Mutations in a minibinder directed at an AraC effector-binding domain

This site on a bacterial AraC effector-binding domain-containing protein mixes three kinds of chemistry: greasy side chains on a loop, that loop's polar backbone, and positive charges nearby. A binder has to accommodate them all within a small area. All structures and effects on binding described here are computed, not measured.

Target: MKIEEKTLEPLLIAGIRTRGKYSECDKLFSTLGRRVGRHISGPGMNLYYDEEYREEDADFESCFPIRKPIDVEGVDIRELPGGRCLSYLHHGPYETLCESYEKIFDHSQSIGMQIKYPIREIYIKGPGMIFRGNPKKYITEIQFLFKD

Starting binder, 93 residues in four helices: SKKEELEEIRKKGEKLLKKFEKLKKSGKITEEQLEEIQEELDQMVSGWGASEEVMEKARKMAAKYEETGDLEILLELISYMLKSLQKYVEENQ

Each mutant is made from the best design so far, called the reference, and compared with it. Mutations are always in the binder.

(1) Together, I9V, S46L, G47D and M55F are expected to raise affinity. Ser46 only grazes the target, whereas Leu46 lies against target Gly33, Gly37, Ile40 and Met129 and forms a backbone hydrogen bond with Arg38. Glycines leave room on a helix face, which leucine plausibly fills. Phe55 contacts target Arg34 and Met129, while Val9 and Asp47 make little or no contact. No mutation can be credited alone, and all four pass into the new reference.

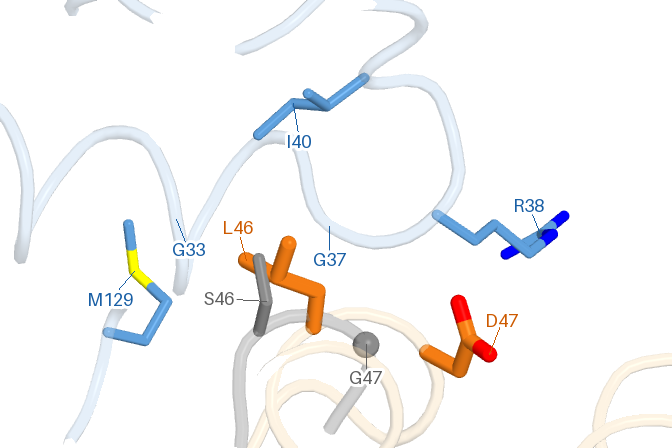
S46L and G47D beside target Gly33, Gly37, Arg38, Ile40 and Met129, with old side chains gray, new ones orange and target residues blue. Only one of the repeated predictions is pictured each time, with dashes for its possible hydrogen bonds; the text counts only contacts that most of the models share.

(2) According to the prediction, the E35K, L46V, E52R, E66F mutant binds far worse than the reference. Lys35 loses the salt bridge to target Lys137, and Arg52 brings like charge to target Arg34. The shorter Val46 retains only target Gly37 and Met129. Phe66 cannot replace glutamate's hydrogen bonds to the backbone of target Arg132 and Gly133.

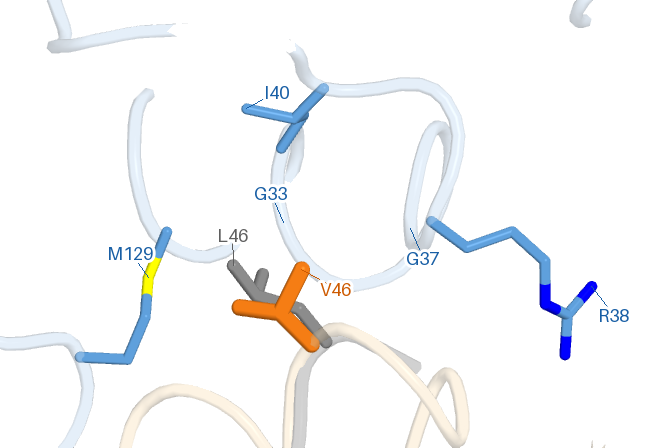
L46V beside target Gly33, Gly37, Arg38, Ile40 and Met129.

(3) The binder carrying E35Q, D47H, E52Y and L74K falls far below the reference in modelled binding. Positions 35, 52 and 74 lose hold of target Lys137, Arg34 and Phe131, respectively, while His47 remains peripheral. Removing acids near basic residues and putting a charge in place of a nonpolar contact may both be costly.

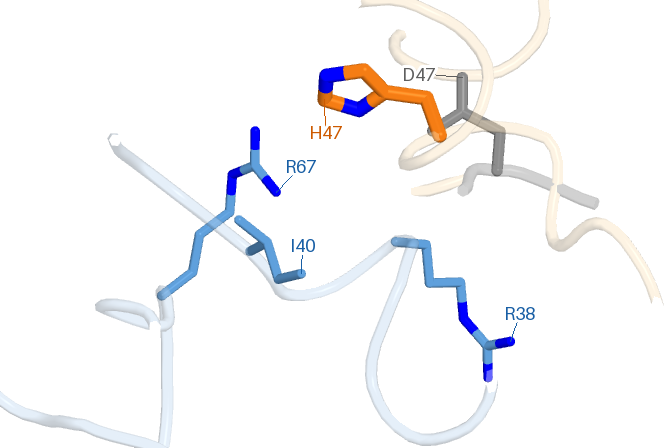
D47H with target Arg38, Ile40 and Arg67.

(4) From what the model says, L46D with R59K likely diminishes binding greatly. Asp46 keeps only target Met129, and its carboxylate seems ill suited to the nonpolar patch that leucine covers. Lys59 rests on target Ile130 but lacks arginine's hydrogen bond to Ser30, despite having the same charge.

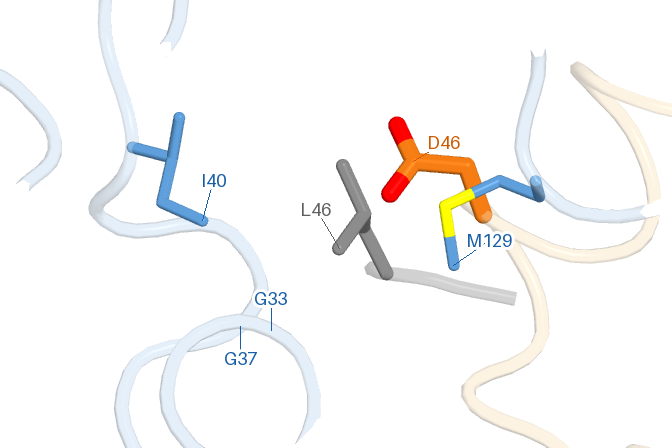
L46D beside target Gly33, Gly37, Ile40 and Met129.

(5) L46S, S51Q, R59H and E66W are together expected to lower affinity sharply. Restored to serine, position 46 again merely skims the target. His59 loses the hydrogen bond to target Ser30, Trp66 disengages from the loop, and Gln51 gives up a marginal contact with target Arg34. Aromatic bulk appears to be no substitute for these polar interactions.

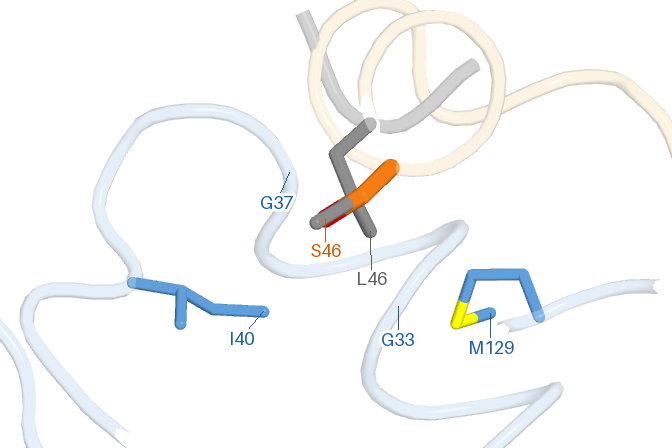
L46S beside target Gly33, Gly37, Ile40 and Met129.

(6) The E5K, E31D, D42N, L46E mutant is predicted to bind far worse than the reference. Lys5 and the shorter Asp31 lose salt bridges to target Arg38 and Lys137, respectively, and Glu46 holds only target Met129. Asn42 preserves aspartate's hydrogen bonds to the backbone of target Met129, Ile130 and Phe131, so the damage probably lies elsewhere.

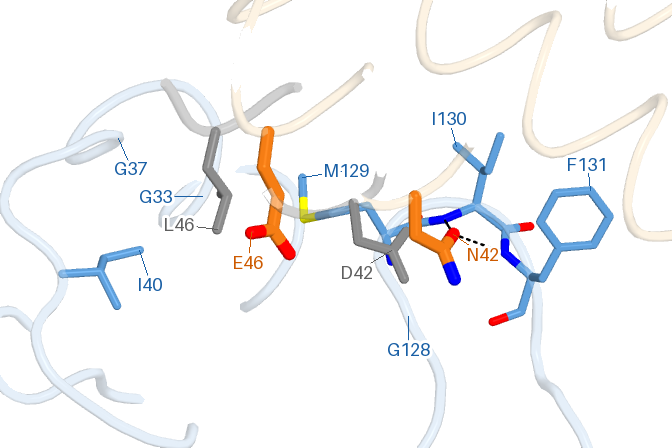
D42N and L46E with target Gly33, Gly37, Ile40, Gly128, Met129, Ile130 and Phe131.

(7) With Q38N and L46F, the binder underperforms the reference in predicted binding. Asn38 still meets target Phe131. Phe46 keeps target Ile40 and Met129 but loses Gly33, Gly37 and the backbone bond to Arg38, suggesting that shape matters here as well as hydrophobicity.

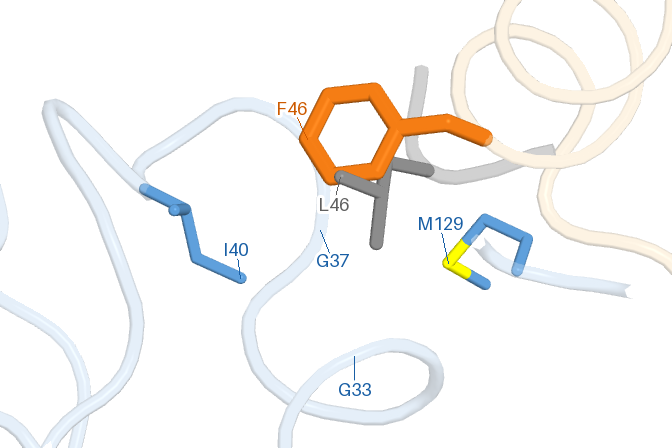
L46F beside target Gly33, Gly37, Ile40 and Met129.

(8) By the model's account, E35Q, E39V, E52R and E66D likely weaken binding severely. The salt bridge to target Lys137 and the contact with Arg34 disappear, as does position 39's faint contact with target Lys125. Asp66, a methylene shorter than glutamate, still bonds to the target Arg132 backbone but misses Gly133 and Phe131. Binder Asp42 also loses its bond to the Phe131 backbone.

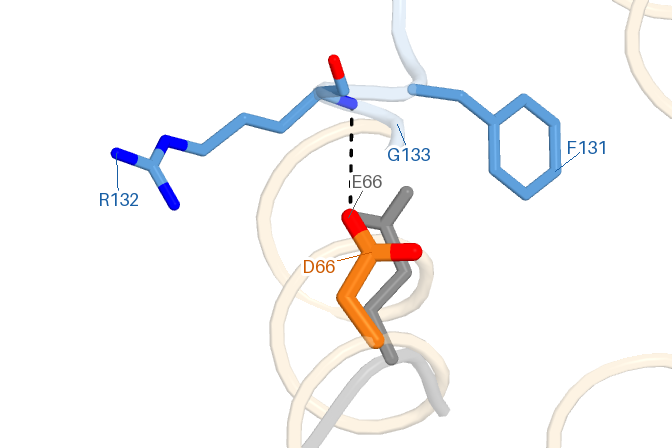
E66D with target Phe131, Arg132 and Gly133.

(9) The combination E39P, L46E, F55Y and R59L is expected to reduce affinity. Glu46 contacts only target Gly37 and Met129, Leu59 cannot hydrogen-bond to target Ser30, and Pro39 may strain its helix. Tyr55 adds packing on target Ser30 and Ile130 and a hydrogen bond to the Met129 backbone, which may offset part of the loss.

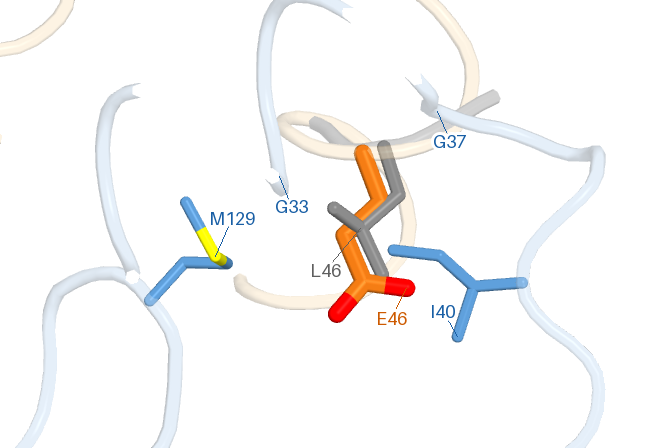
L46E beside target Gly33, Gly37, Ile40 and Met129.

(10) According to the prediction, the L46F, F55W, A58S, L74W mutant binds much less well than the reference. Phe46 reaches target Phe64 but loses Gly37 and the backbone bond to Arg38. Trp55, Ser58 and Trp74 keep their predecessors' target partners. The contacts do not explain so large a drop, although crowding by the larger rings is possible.

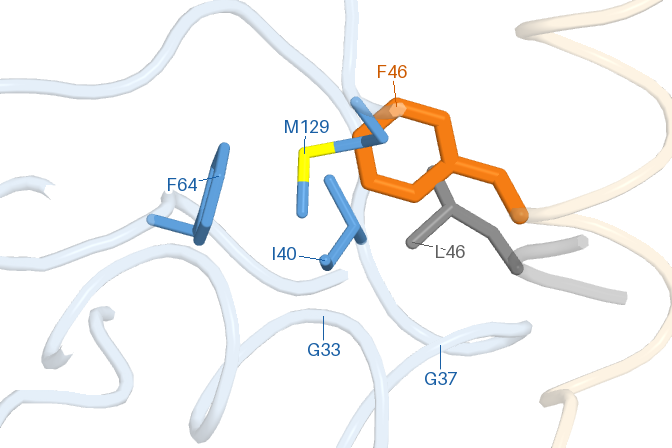
L46F with target Gly33, Gly37, Ile40, Phe64 and Met129.

(11) The binder carrying K2R and D42N outperforms the reference in modelled binding. Arg2 now packs against target Arg38, although the like charges remain close. Asn42 keeps aspartate's contact with target Gly128 and its hydrogen bonds to the loop backbone, and a neutral amide may be cheaper to bury than a carboxylate. Their separate contributions are unknown, and both enter the new reference.

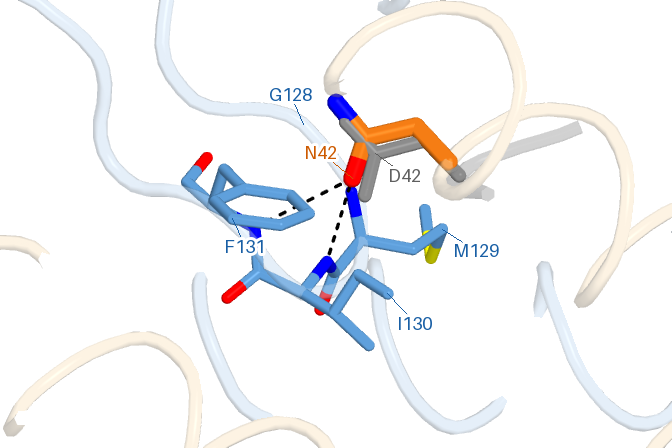
D42N with target Gly128, Met129, Ile130 and Phe131.

(12) From what the model says, E52P with L77F likely diminishes binding. Pro52 still touches target Arg34, and Phe77 adds target Ile130 to its Phe131 contact, while binder Val45 loses target Met129. The contacts explain little, but proline removes a charge complementary to Arg34 and may disturb helix 3.

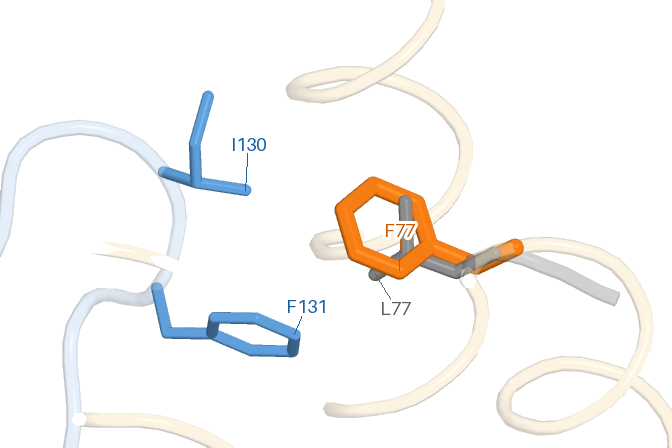
L77F with target Ile130 and Phe131.

(13) D47Y, R59K, E66R and L74M are together expected to lower affinity greatly. Lys59 loses the bond to target Ser30, and Arg66 leaves the loop, whose backbone NH groups presumably need an acceptor. Met74 retains target Phe131. Tyr47 gains target Gly37, but binder Leu46 loses both that contact and its backbone bond to Arg38.

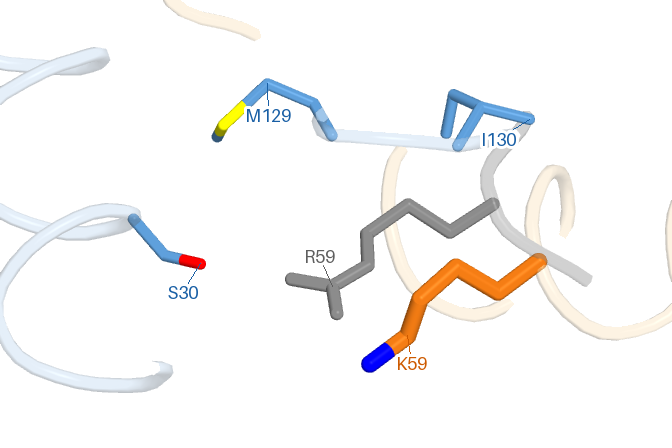
R59K with target Ser30, Met129 and Ile130.

(14) The E5N, L46H mutant is predicted to bind far worse than the reference. Asn5 forfeits the salt bridge to target Arg38. His46 hydrogen-bonds to the target Gly37 backbone and packs on Arg38 and Met129, but loses Gly33 and the main-chain bond to Arg38. The new polar contact apparently does not repay these losses.

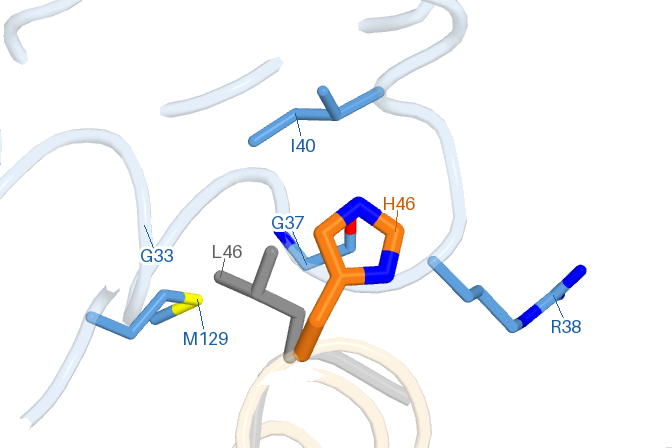
L46H beside target Gly33, Gly37, Arg38, Ile40 and Met129.

(15) With E31Q, Q38F, Y65L and L77E, the binder falls short of the reference in computed binding. Gln31 loses the salt bridge to target Lys137. Phe38 and Leu65 still meet target Phe131, but Glu77 only brushes it and binder Leu74 loses it. A charge probably fits poorly in the pocket around this ring.

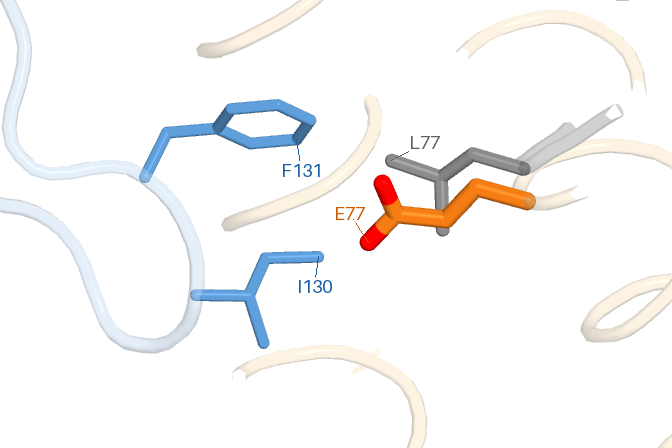
L77E with target Ile130 and Phe131.

(16) In the model, L41F with L77V likely weakens binding. Both residues still contact target Phe131, and Phe41 adds Ile130. However, binder Val45 loses target Met129 and binder Glu5 loses its salt bridge to target Arg38, so reshaping the pocket may shift the binder slightly.

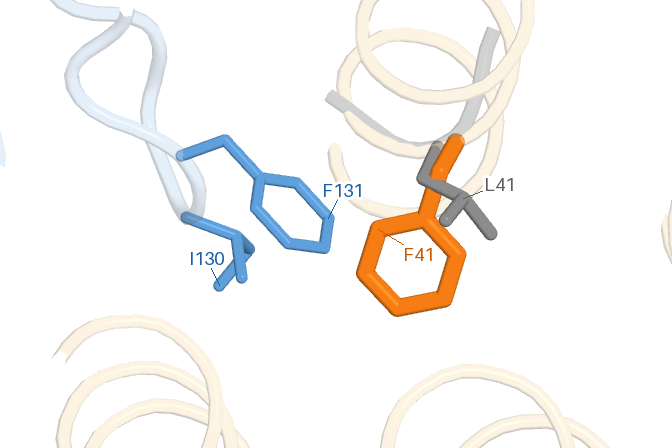
L41F with target Ile130 and Phe131.

(17) N42D, L46D, D47P and F55M are together expected to lower affinity markedly. Asp42 keeps the hydrogen bonds to the loop, but Asp46 scarcely reaches target Met129 and abandons the neighboring helix. Met55 loses target Ile130, and Pro47 makes no steady contact. Lost nonpolar packing is a likely cause.

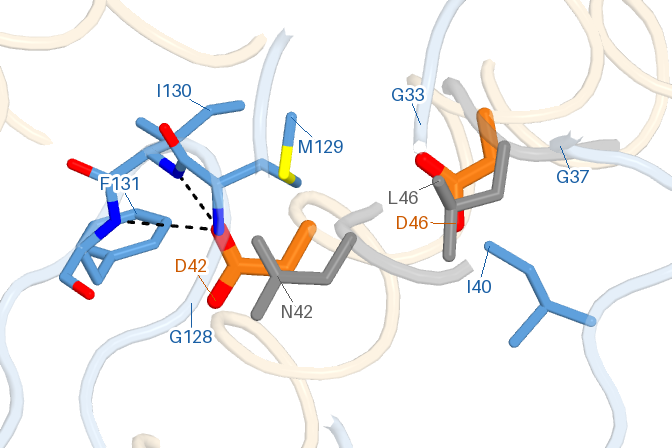
N42D and L46D with target Gly33, Gly37, Ile40, Gly128, Met129, Ile130 and Phe131.

(18) According to the prediction, the N42Y, E66K mutant binds far worse than the reference. Tyr42 packs on target Met129 but loses all of asparagine's hydrogen bonds to the loop, perhaps because the ring is too large. Lys66 keeps only a bond to the target Gly133 backbone. Both polar holds on the loop are thus compromised.

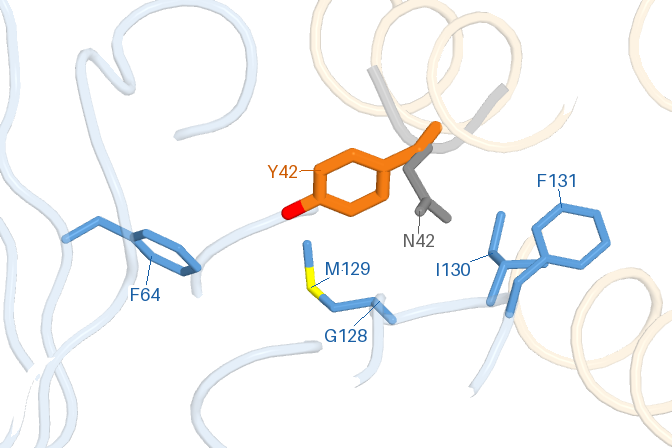
N42Y with target Phe64, Gly128, Met129, Ile130 and Phe131.

The best design overall is mutant 11, which carries K2R, I9V, D42N, S46L, G47D and M55F. It is predicted to bind far better than the starting binder, and its interface is modelled with confidence.

Final binder: SRKEELEEVRKKGEKLLKKFEKLKKSGKITEEQLEEIQEELNQMVLDWGASEEVFEKARKMAAKYEETGDLEILLELISYMLKSLQKYVEENQ

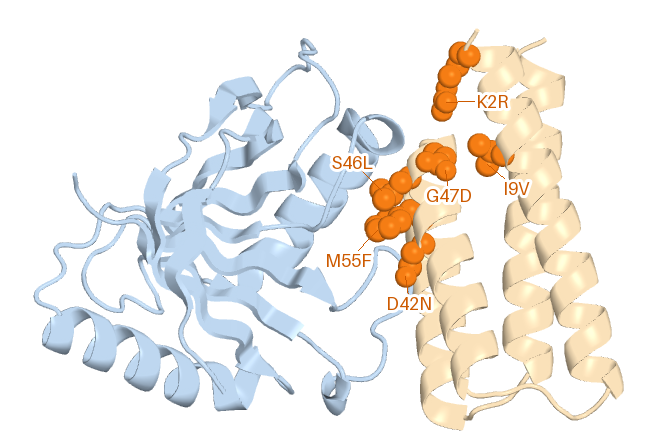
The final complex, with the target pale blue, the binder pale orange and side chains that differ from the start as orange spheres.

The predictions favor a binder that encloses the target's Met129–Phe131 loop and satisfies its backbone, although the evidence for each position comes from combined mutations. Binder Gln38, Leu41, Ala62, Tyr65, Leu74 and Leu77 surround target Phe131, while Val45, Phe55, Ala58 and Met81 cover Met129 and Ile130. Leucine is favored at binder position 46, against the target's Gly33–Gly37 helix face; every smaller, aromatic or charged replacement belongs to a mutant with weaker predicted binding.

Among the binder's polar positions, the predictions favor a compact hydrogen-bonding residue at 42 (asparagine, with aspartate making the same bonds), glutamate at 66 for the Arg132–Gly133 backbone, and arginine at 59 for Ser30. Glutamates at 5, 52, 31 and 35 complement target Arg38, Arg34 and Lys137. The predictions argue against removing or reversing those charges, placing charge in the nonpolar patches, and trading backbone hydrogen bonds for bulk.